# Nanobody variants against a bacterial carrier domain-containing protein

Target, a bacterial carrier domain-containing protein: MDKAEIVSAVKEQVIVIAKQLGMDASGLNADDIIPATGLLDSAGLMQLIAWYEDFYEIPLSQEEINIDNLGTLDAMACFVLKRKGL

Starting nanobody: QLQLVESGGGLVQPGGSLRLSCEASGFTFSSVFMAWYRQAPGKQRELVAFISKRGITGYADSVKGRFTISRDNAKNTVYLQMNSLRPEDTAIYYCAKTENPSDIDNPDYWGKGTPVTVSS

Backbone model:
């Protein structure tokens, strides 16, 4: 898997979660700070993180759940690649 | 046979507490995400809280800080501890399961629900 594939997969999940809240995330850019967009509420952000941990099989510690690691589509893609040594 | 059986609902005064339980059977409990929903009269069913396989939790803003979701995989049970209850928490509370947390609003299976009434 490569960065572009992960960005696309994570964005699709943001779109699905946002739609459940009546929001349209189709315009989300890879460098947008996801919590700052207002596309997801706090439960929705944790839904995304829970999906990400489960789908990529990368256990996350509480300290690792932060904006620097996971705050953008790009950051989430880079983080999982780094954890898998790719 | 898949079953989700909720219990622990009832009548409670404002400011009170209740603990809901949901016992699961007929599937591998440790490999699914669990959630609590509620539906008040005349309103749409809404997410209250969810818990992942590994214990990542999320809460609706209206209950954050007052409600706690937890799971006991040895007992195939998910719990909702509800503190500082308010009249607007009055609803039927449903236990649900999903294999995809991004689809929490469309869970794979719903329980029959347990009613909670918060009234003086």
């Amino acid at each position: 898997m490569d960065k572009a594939e992960i960005v696309s997969a994570v964005k699709e999940q943001v779109i699905v979660i946002a739609k459940q809240l009546g929001m349209d995330a189709s315009g989300l850019n890879a460098d947008d700070i996801i919590p700052a967009t207002g596309l997801l509420d706090s439960a929705g952000l944790m839904q995304l993180i829970a999906w990400y941990e489960d789908f990529y099989e990368i256990p996350l510690s509480q300290e690792e759940i932060n904006i620097d690691n996971l705050g953008t589509l790009d950051a989430m893609a880079c983080f999982v690649l780094k954890r898998k040594g790719l | 046979q898949l079953q989700l059986v909720e219990s622990g609902g009832g009548l409670v005064q404002p400011g009170g507490s209740l603990r809901l339980s949901c016992e699961a059977s007929g599937f591998t409990f440790s490999s699914v995400f669990m959630a609590w929903y509620r539906q008040a009269p005349g309103k749409q069913r809404e997410l209250v809280a969810f818990i992942s396989k590994r214990g990542i939790t999320g809460y609706a803003d209206s209950v954050k800080g007052r409600f706690t979701i937890s799971r006991d995989n040895a007992k195939n049970t998910v719990y909702l501890q509800m503190n500082s209850l308010r009249p607007e928490d009055t609803a039927i509370y449903y236990c649900a399961k999903t294999e995809n947390p991004s689809d929490i609003d469309n869970p794979d299976y719903w329980g029959k629900g347990t009613p909670v009434t918060v009234s003086s």

All structures and effects on binding here are computational predictions, not measurements.

## D105Y

D105, in the nanobody's CDR3, rests against target Q20. The D105Y variant's predicted grip on the target is about as tight as before. Tyrosine lies against the same glutamine, which suggests that this contact does not need a negative charge. The starting sequence remains the parent, the best design so far and the basis for the next.

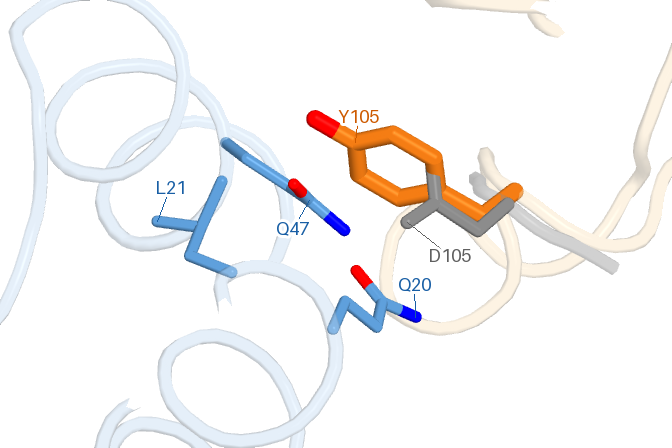
D105Y near target Q20, L21 and Q47, with the old side chain gray, the new one orange and target residues blue. Throughout, dashed lines are the polar contacts of just the one model drawn; the text counts only contacts that most of the models share.

## D103S

D103 in CDR3 only grazes target Q20. The prediction classes D103S as affinity-neutral. Serine is just as marginal a contact, so this side chain probably contributes little to the interface. The parent keeps D103.

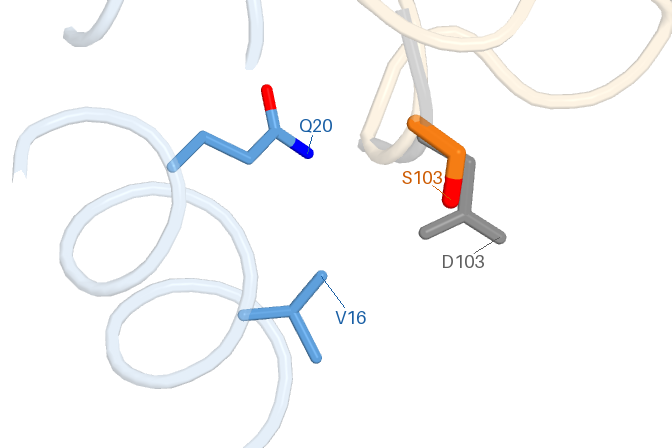
D103S with target V16 and Q20.

## S102D

S102 in CDR3 hydrogen-bonds to target Q13, sits against I17 and makes a backbone hydrogen bond with Q20. Binding-wise, the S102D variant is predicted to be severely impaired. It cannot be placed reliably on the target, so its contacts are unknown. A likely cause is the cost of stripping water from a carboxylate in a snug site with no positive partner. S102 stays.

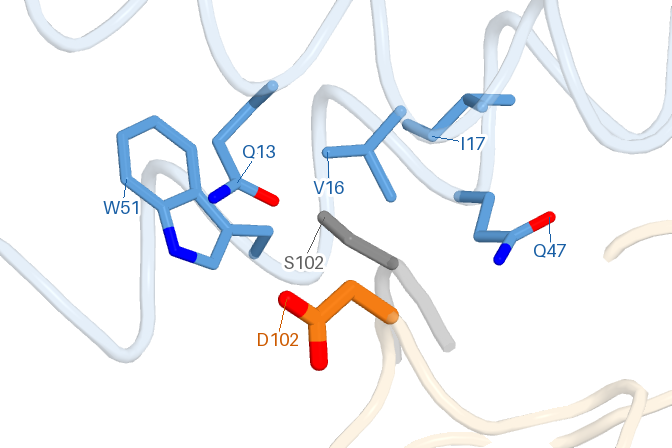
S102D with target Q13, I17, Q47 and W51.

## I104L

I104 in CDR3 leans on target Q47, and leucine moves its branch point one carbon outward. In the model, I104L appears beneficial to binding. L104 still meets Q47, and nanobody S102 gains a backbone hydrogen bond to that same residue. Removing the branch next to the backbone may let the loop settle better against the target helix. This design becomes the parent.

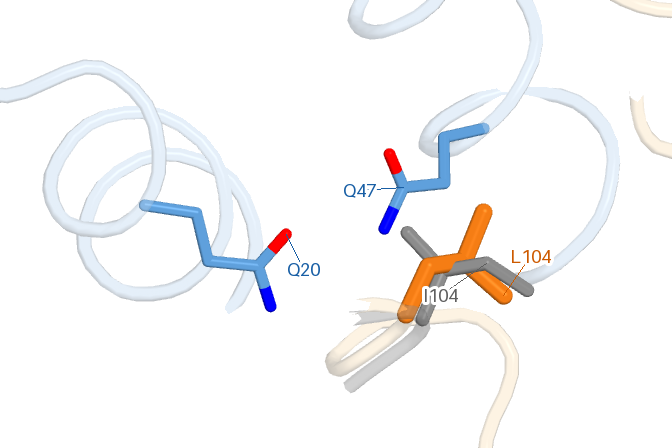
I104L with target Q20 and Q47.

## F50L

The ring of F50 in CDR2 lies against target M46 and Q47. With F50L, predicted binding deteriorates sharply versus the parent. No dependable model of the complex emerges. Leucine is hydrophobic too, so the loss suggests that this stretch of helix needs the size and flat shape of the phenyl ring. F50 is retained.

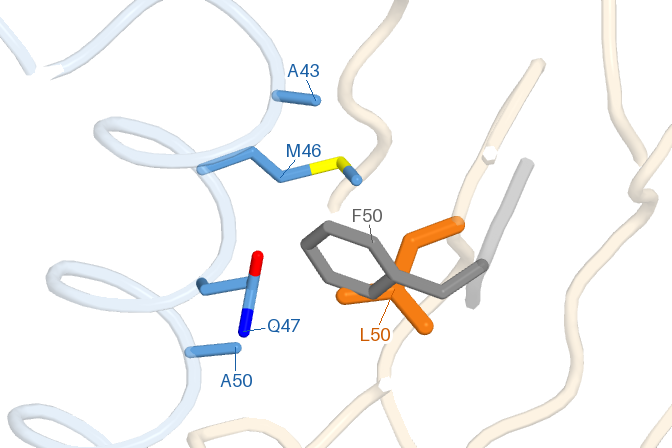
F50L with target A43, M46, Q47 and A50.

## R54K

In the parent, R54 of CDR2 contacts target E53 and P59 and forms a salt bridge with E53. The R54K variant's modelled grip is looser than before. Lysine still touches E53 but loses the salt bridge and P59, and the backbone bond from nanobody S102 to target Q47 also goes. Positive charge alone seems insufficient, and arginine's longer reach and broad tip may be what fits here. The parent keeps R54.

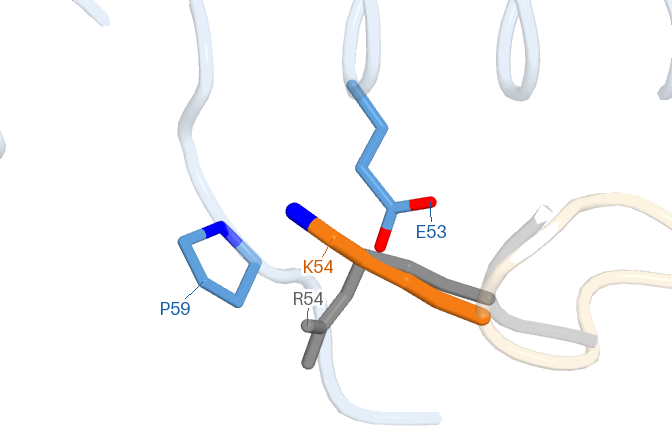
R54K with target E53 and P59.

## F33I + S102L

F33 in CDR1 touches target A50 and D54, while nanobody S102 hydrogen-bonds to target Q13 and has backbone bonds with Q20 and Q47. The computed classification of F33I + S102L is strongly affinity-reducing. The nanobody's position on the target is left uncertain. A β-branched residue at 33 or a bulky nonpolar one at 102 could be responsible, and this design cannot separate them. Neither is carried forward.

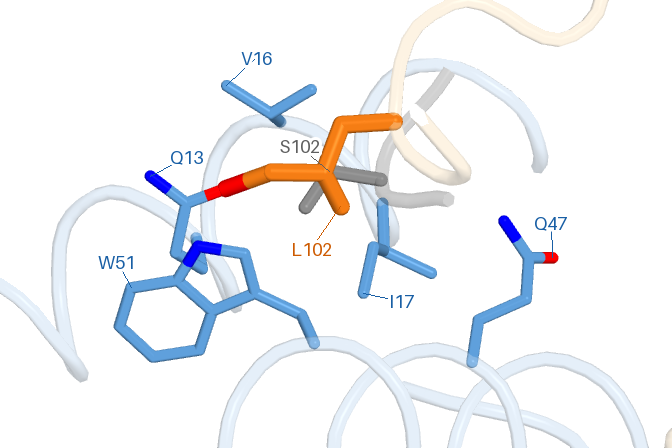
The S102L substitution of this pair, with target Q13, I17, Q47 and W51.

## S102L

Here leucine replaces nanobody S102, the partner of target Q13, Q20 and Q47, with F33 left in place. In terms of predicted binding, the variant is greatly impaired. It too lacks a reliable bound structure, so S102L suffices for a large loss and the effect of F33I remains unknown. Leucine probably crowds the site while offering Q13 no polar side chain. The parent is unchanged.

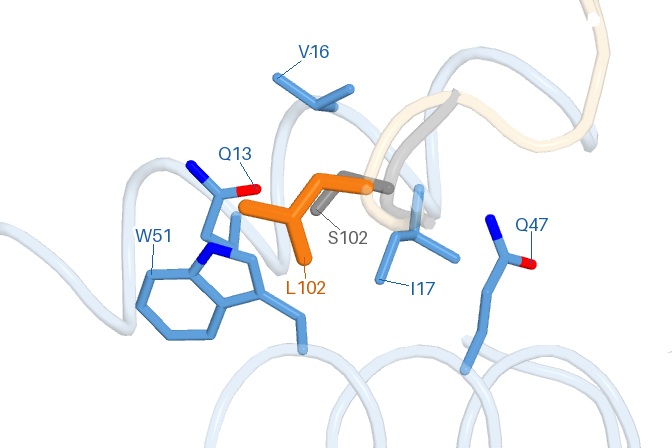
S102L laid onto the parent's pose, with target Q13, I17, Q47 and W51.

## F50W + G58S

Both substitutions enlarge CDR2 residues: F50 covers target M46 and Q47, and G58 just brushes M46. F50W + G58S appears highly detrimental to computed binding. The complex is too uncertain to read contacts from. The indole may be too large, or serine may not suit the space or backbone shape that glycine allows. Both are dropped.

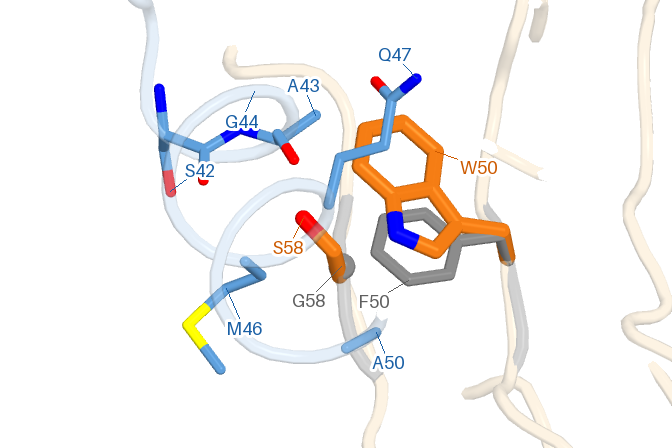
F50W + G58S laid onto the parent's pose, with target A43, M46, Q47 and A50.

## S102N

Asparagine puts a neutral amide in place of nanobody S102, which bonds to target Q13, Q20 and Q47. With S102N, predicted binding holds steady versus the parent. N102 keeps the Q13 hydrogen bond and the Q20 backbone bond, loses the one to Q47, and presses against target Q13 and W51. Since asparagine is close in size to aspartate and leucine, it is probably tolerated because it is both polar and uncharged. It is not adopted.

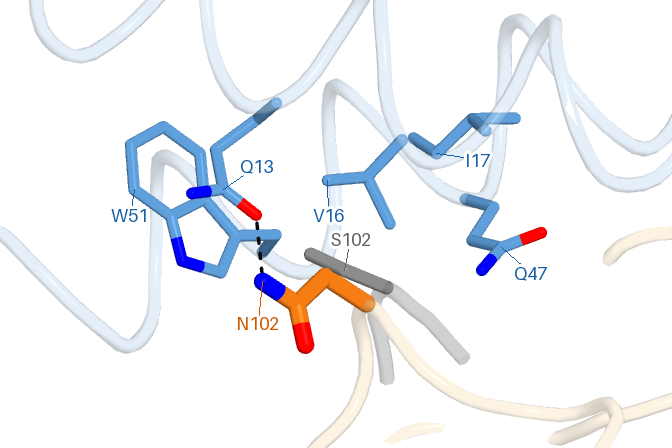
S102N with target Q13, I17, Q47 and W51.

## F33H + R54W

Nanobody F33 sits on target A50 and D54, and nanobody R54 pairs with target E53 and reaches P59. F33H + R54W is classed as strongly affinity-reducing in the prediction. No trustworthy binding geometry results. Histidine brings polarity next to A50, and tryptophan puts a rigid, neutral ring beside acidic E53, so either or both may be at fault. The parent stands.

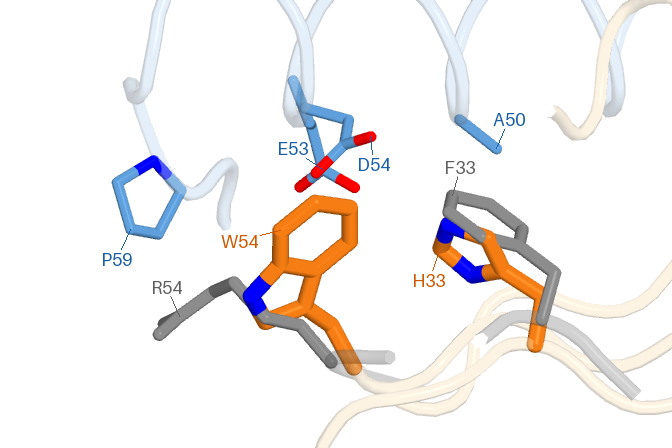
F33H + R54W with target A50, E53, D54 and P59.

## Y59G + S102N

Y59 in CDR2 makes only glancing contact with target S42 and A43, while nanobody S102 bonds to target Q13, Q20 and Q47. Binding-wise, the Y59G + S102N variant is expected to be essentially unchanged. G59 stays at the fringe, and N102 rests on and hydrogen-bonds to Q13, with backbone bonds to Q20 and Q47. Because S102N alone is also neutral, the Y59 ring seems to add little to the interface. Neither substitution is kept.

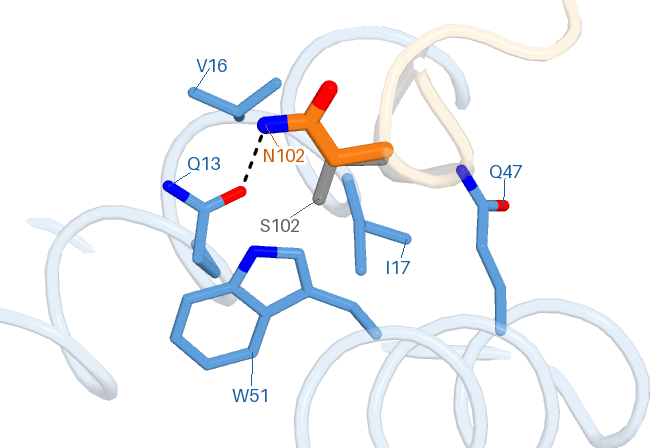
The S102N substitution of this pair, with target Q13, I17, Q47 and W51.

## F33L

Leucine replaces the CDR1 ring that contacts target A50 and D54. F33L appears beneficial to predicted binding. L33 itself has no consistent contact with the target. Elsewhere, nanobody P101 gains contact with target A50 and nanobody S102 with target W51, while nanobody K53 loses its packing on target D54 and nanobody R54 its salt bridge to target E53. A smaller residue at 33 may let CDR3 sit closer, although these mixed changes do not fully explain the gain. The new parent carries F33L + I104L.

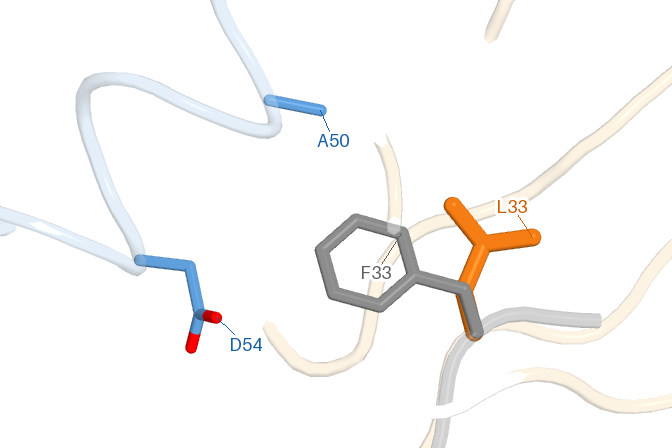
F33L with target A50 and D54.

## P101Y

P101 in CDR3 nestles against target A50 and W51 and makes a backbone hydrogen bond with Q47. With P101Y, modelled binding falls far below that of the parent. The variant has no well-defined position on the target. Proline probably supplies both a compact nonpolar surface and a fixed bend in the loop, and tyrosine would preserve neither. P101 stays.

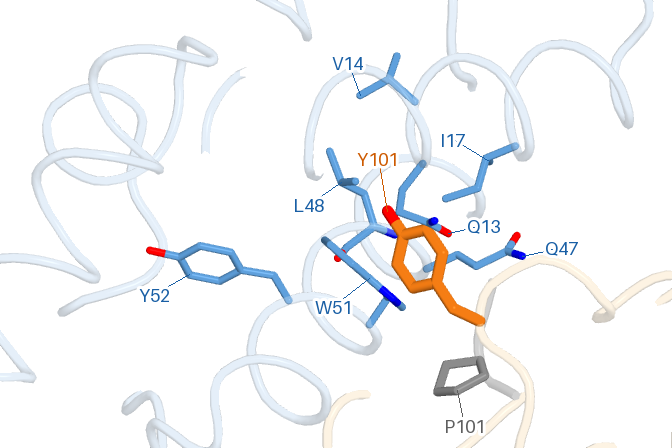
P101Y laid onto the parent's pose, with target Q13, I17, Q47 and W51.

## D105G

Glycine removes the side chain of nanobody D105, which rests on target Q20. The D105G variant's predicted grip is looser than before. G105 hardly reaches Q20. As tyrosine is tolerated here in the starting design, the position seems to need a side chain that meets Q20 more than any particular chemistry, though added loop flexibility may also count. The parent keeps D105.

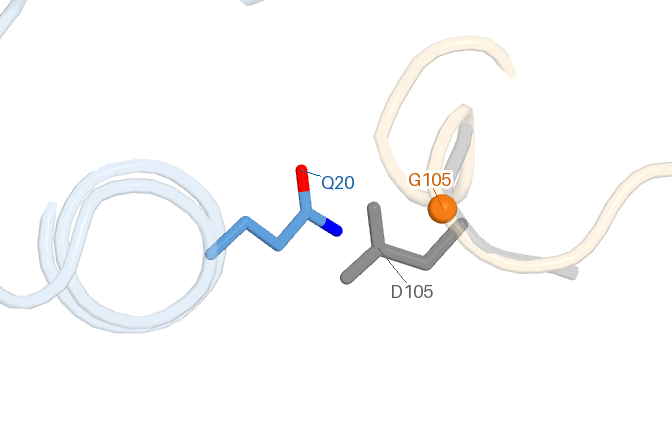
D105G with target Q20.

## T57V

T57 in CDR2 skims target M46, and valine swaps its hydroxyl for a methyl group. The computed classification of T57V is affinity-neutral. V57 is equally peripheral, so the extra hydrophobic surface probably has little to bury itself against. It is not carried forward.

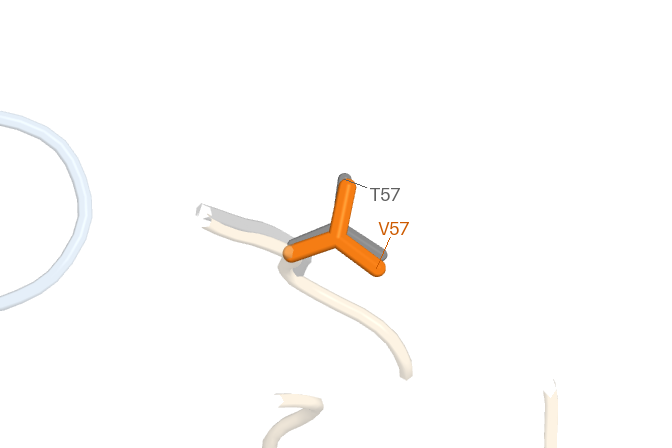
T57V, with no target residue close enough to be drawn.

## F50Y + L104I

Nanobody F50 lies on target M46 and Q47, and nanobody L104, here returned to isoleucine, also meets Q47. For binding, the F50Y + L104I variant is predicted to be heavily impaired. Its contacts cannot be assigned with confidence. The reversal gives up an earlier gain, but the starting design has a defined interface with I104. That points, without isolating it, to the tyrosine hydroxyl fitting poorly at position 50. The parent keeps F50 and L104.

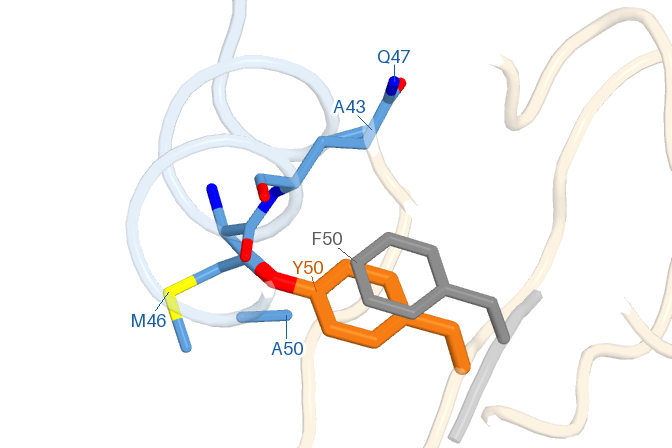
The F50Y substitution of this pair, with target A43, M46, Q47 and A50.

## E99D + S102G

In CDR3, E99 has only a faint contact with target D54. Nanobody S102 hydrogen-bonds to target Q13, touches I17 and W51, and has backbone bonds with Q20 and Q47. In the model, E99D + S102G appears highly beneficial to binding. D99 remains marginal, G102 makes backbone hydrogen bonds with Q13 and Q47, and nanobody P101 gains contact with target D54.

Although it gives up the I17, Q20 and W51 contacts, glycine may let the loop backbone fit the helices more closely. Neither substitution is tested alone, so the shorter acid at 99 may contribute too. Both enter the parent.

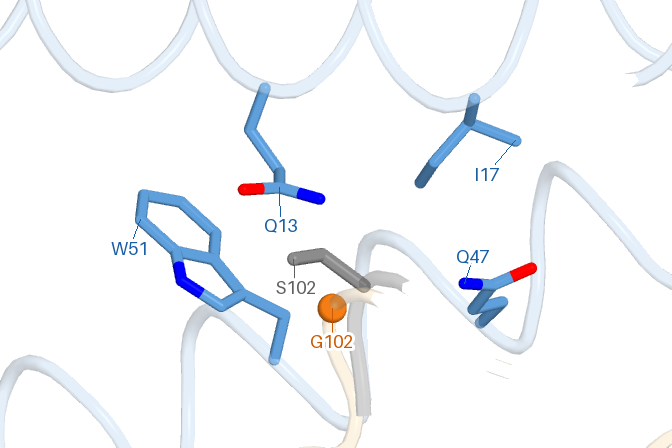
The S102G substitution of this pair, with target Q13, I17, Q47 and W51.

## P101K

Nanobody P101 now contacts target A50, W51 and D54 and keeps its backbone bond with Q47. With P101K, predicted binding deteriorates greatly versus the parent. No credible bound arrangement is found. Lysine could in principle pair with D54, but as with tyrosine, losing proline's compact shape and backbone constraint seems to dominate. P101 is retained.

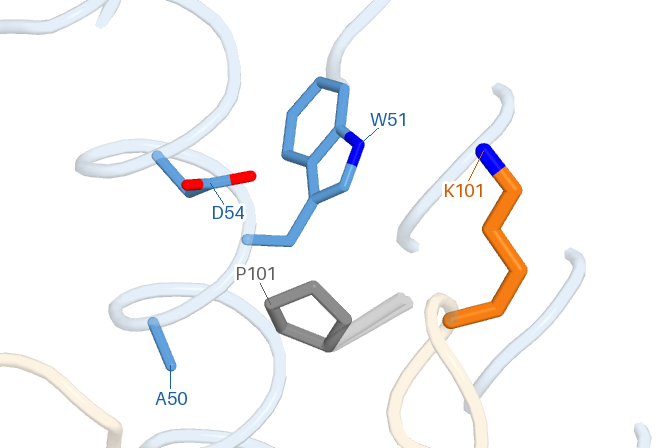
P101K with target A50, W51 and D54.

## F33L + E99D + S102G + I104L

This combination is the best design overall. Its interface is modelled with confidence, and its predicted binding is far better than that of the starting nanobody.

Sequence: QLQLVESGGGLVQPGGSLRLSCEASGFTFSSVLMAWYRQAPGKQRELVAFISKRGITGYADSVKGRFTISRDNAKNTVYLQMNSLRPEDTAIYYCAKTDNPGDLDNPDYWGKGTPVTVSS

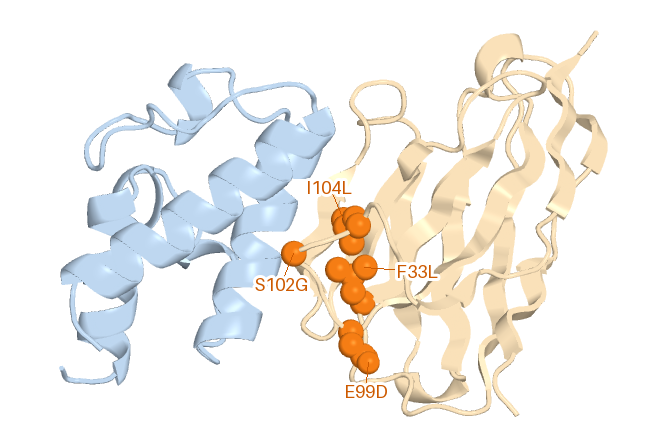
The final complex, with the target pale blue, the nanobody pale orange and side chains that differ from the start as orange spheres.

The predictions favor a binder whose CDR3 lies close against the target helices around Q13, Q47, A50 and W51. That means proline at nanobody position 101, leucine over isoleucine at 104, and a side chain at 105 that reaches target Q20. Position 102 suits a tiny or neutral polar residue, and the best design has glycine there together with D99. In CDR1, leucine is preferred to phenylalanine at 33.

In CDR2, the predictions favor phenylalanine at 50, against target M46 and Q47, and arginine at 54, against target E53 and P59. The final model also has a salt bridge from nanobody K53 to target D54, nanobody I56 against target I49, A50 and E53, and a hydrogen bond from framework K64 to target S42. Framework D61 lies near the like charge of target D41, a possible liability. No design varies K53, I56, D61 or K64, so their preferences are untested, while the substitutions tried at 57, 59 and 103 make little difference.

The changes to avoid, on these predictions, are large residues at 101, aspartate or leucine at 102, lysine at 54 and glycine at 105. Replacing F50 is also disfavored, although only leucine is tested there on its own.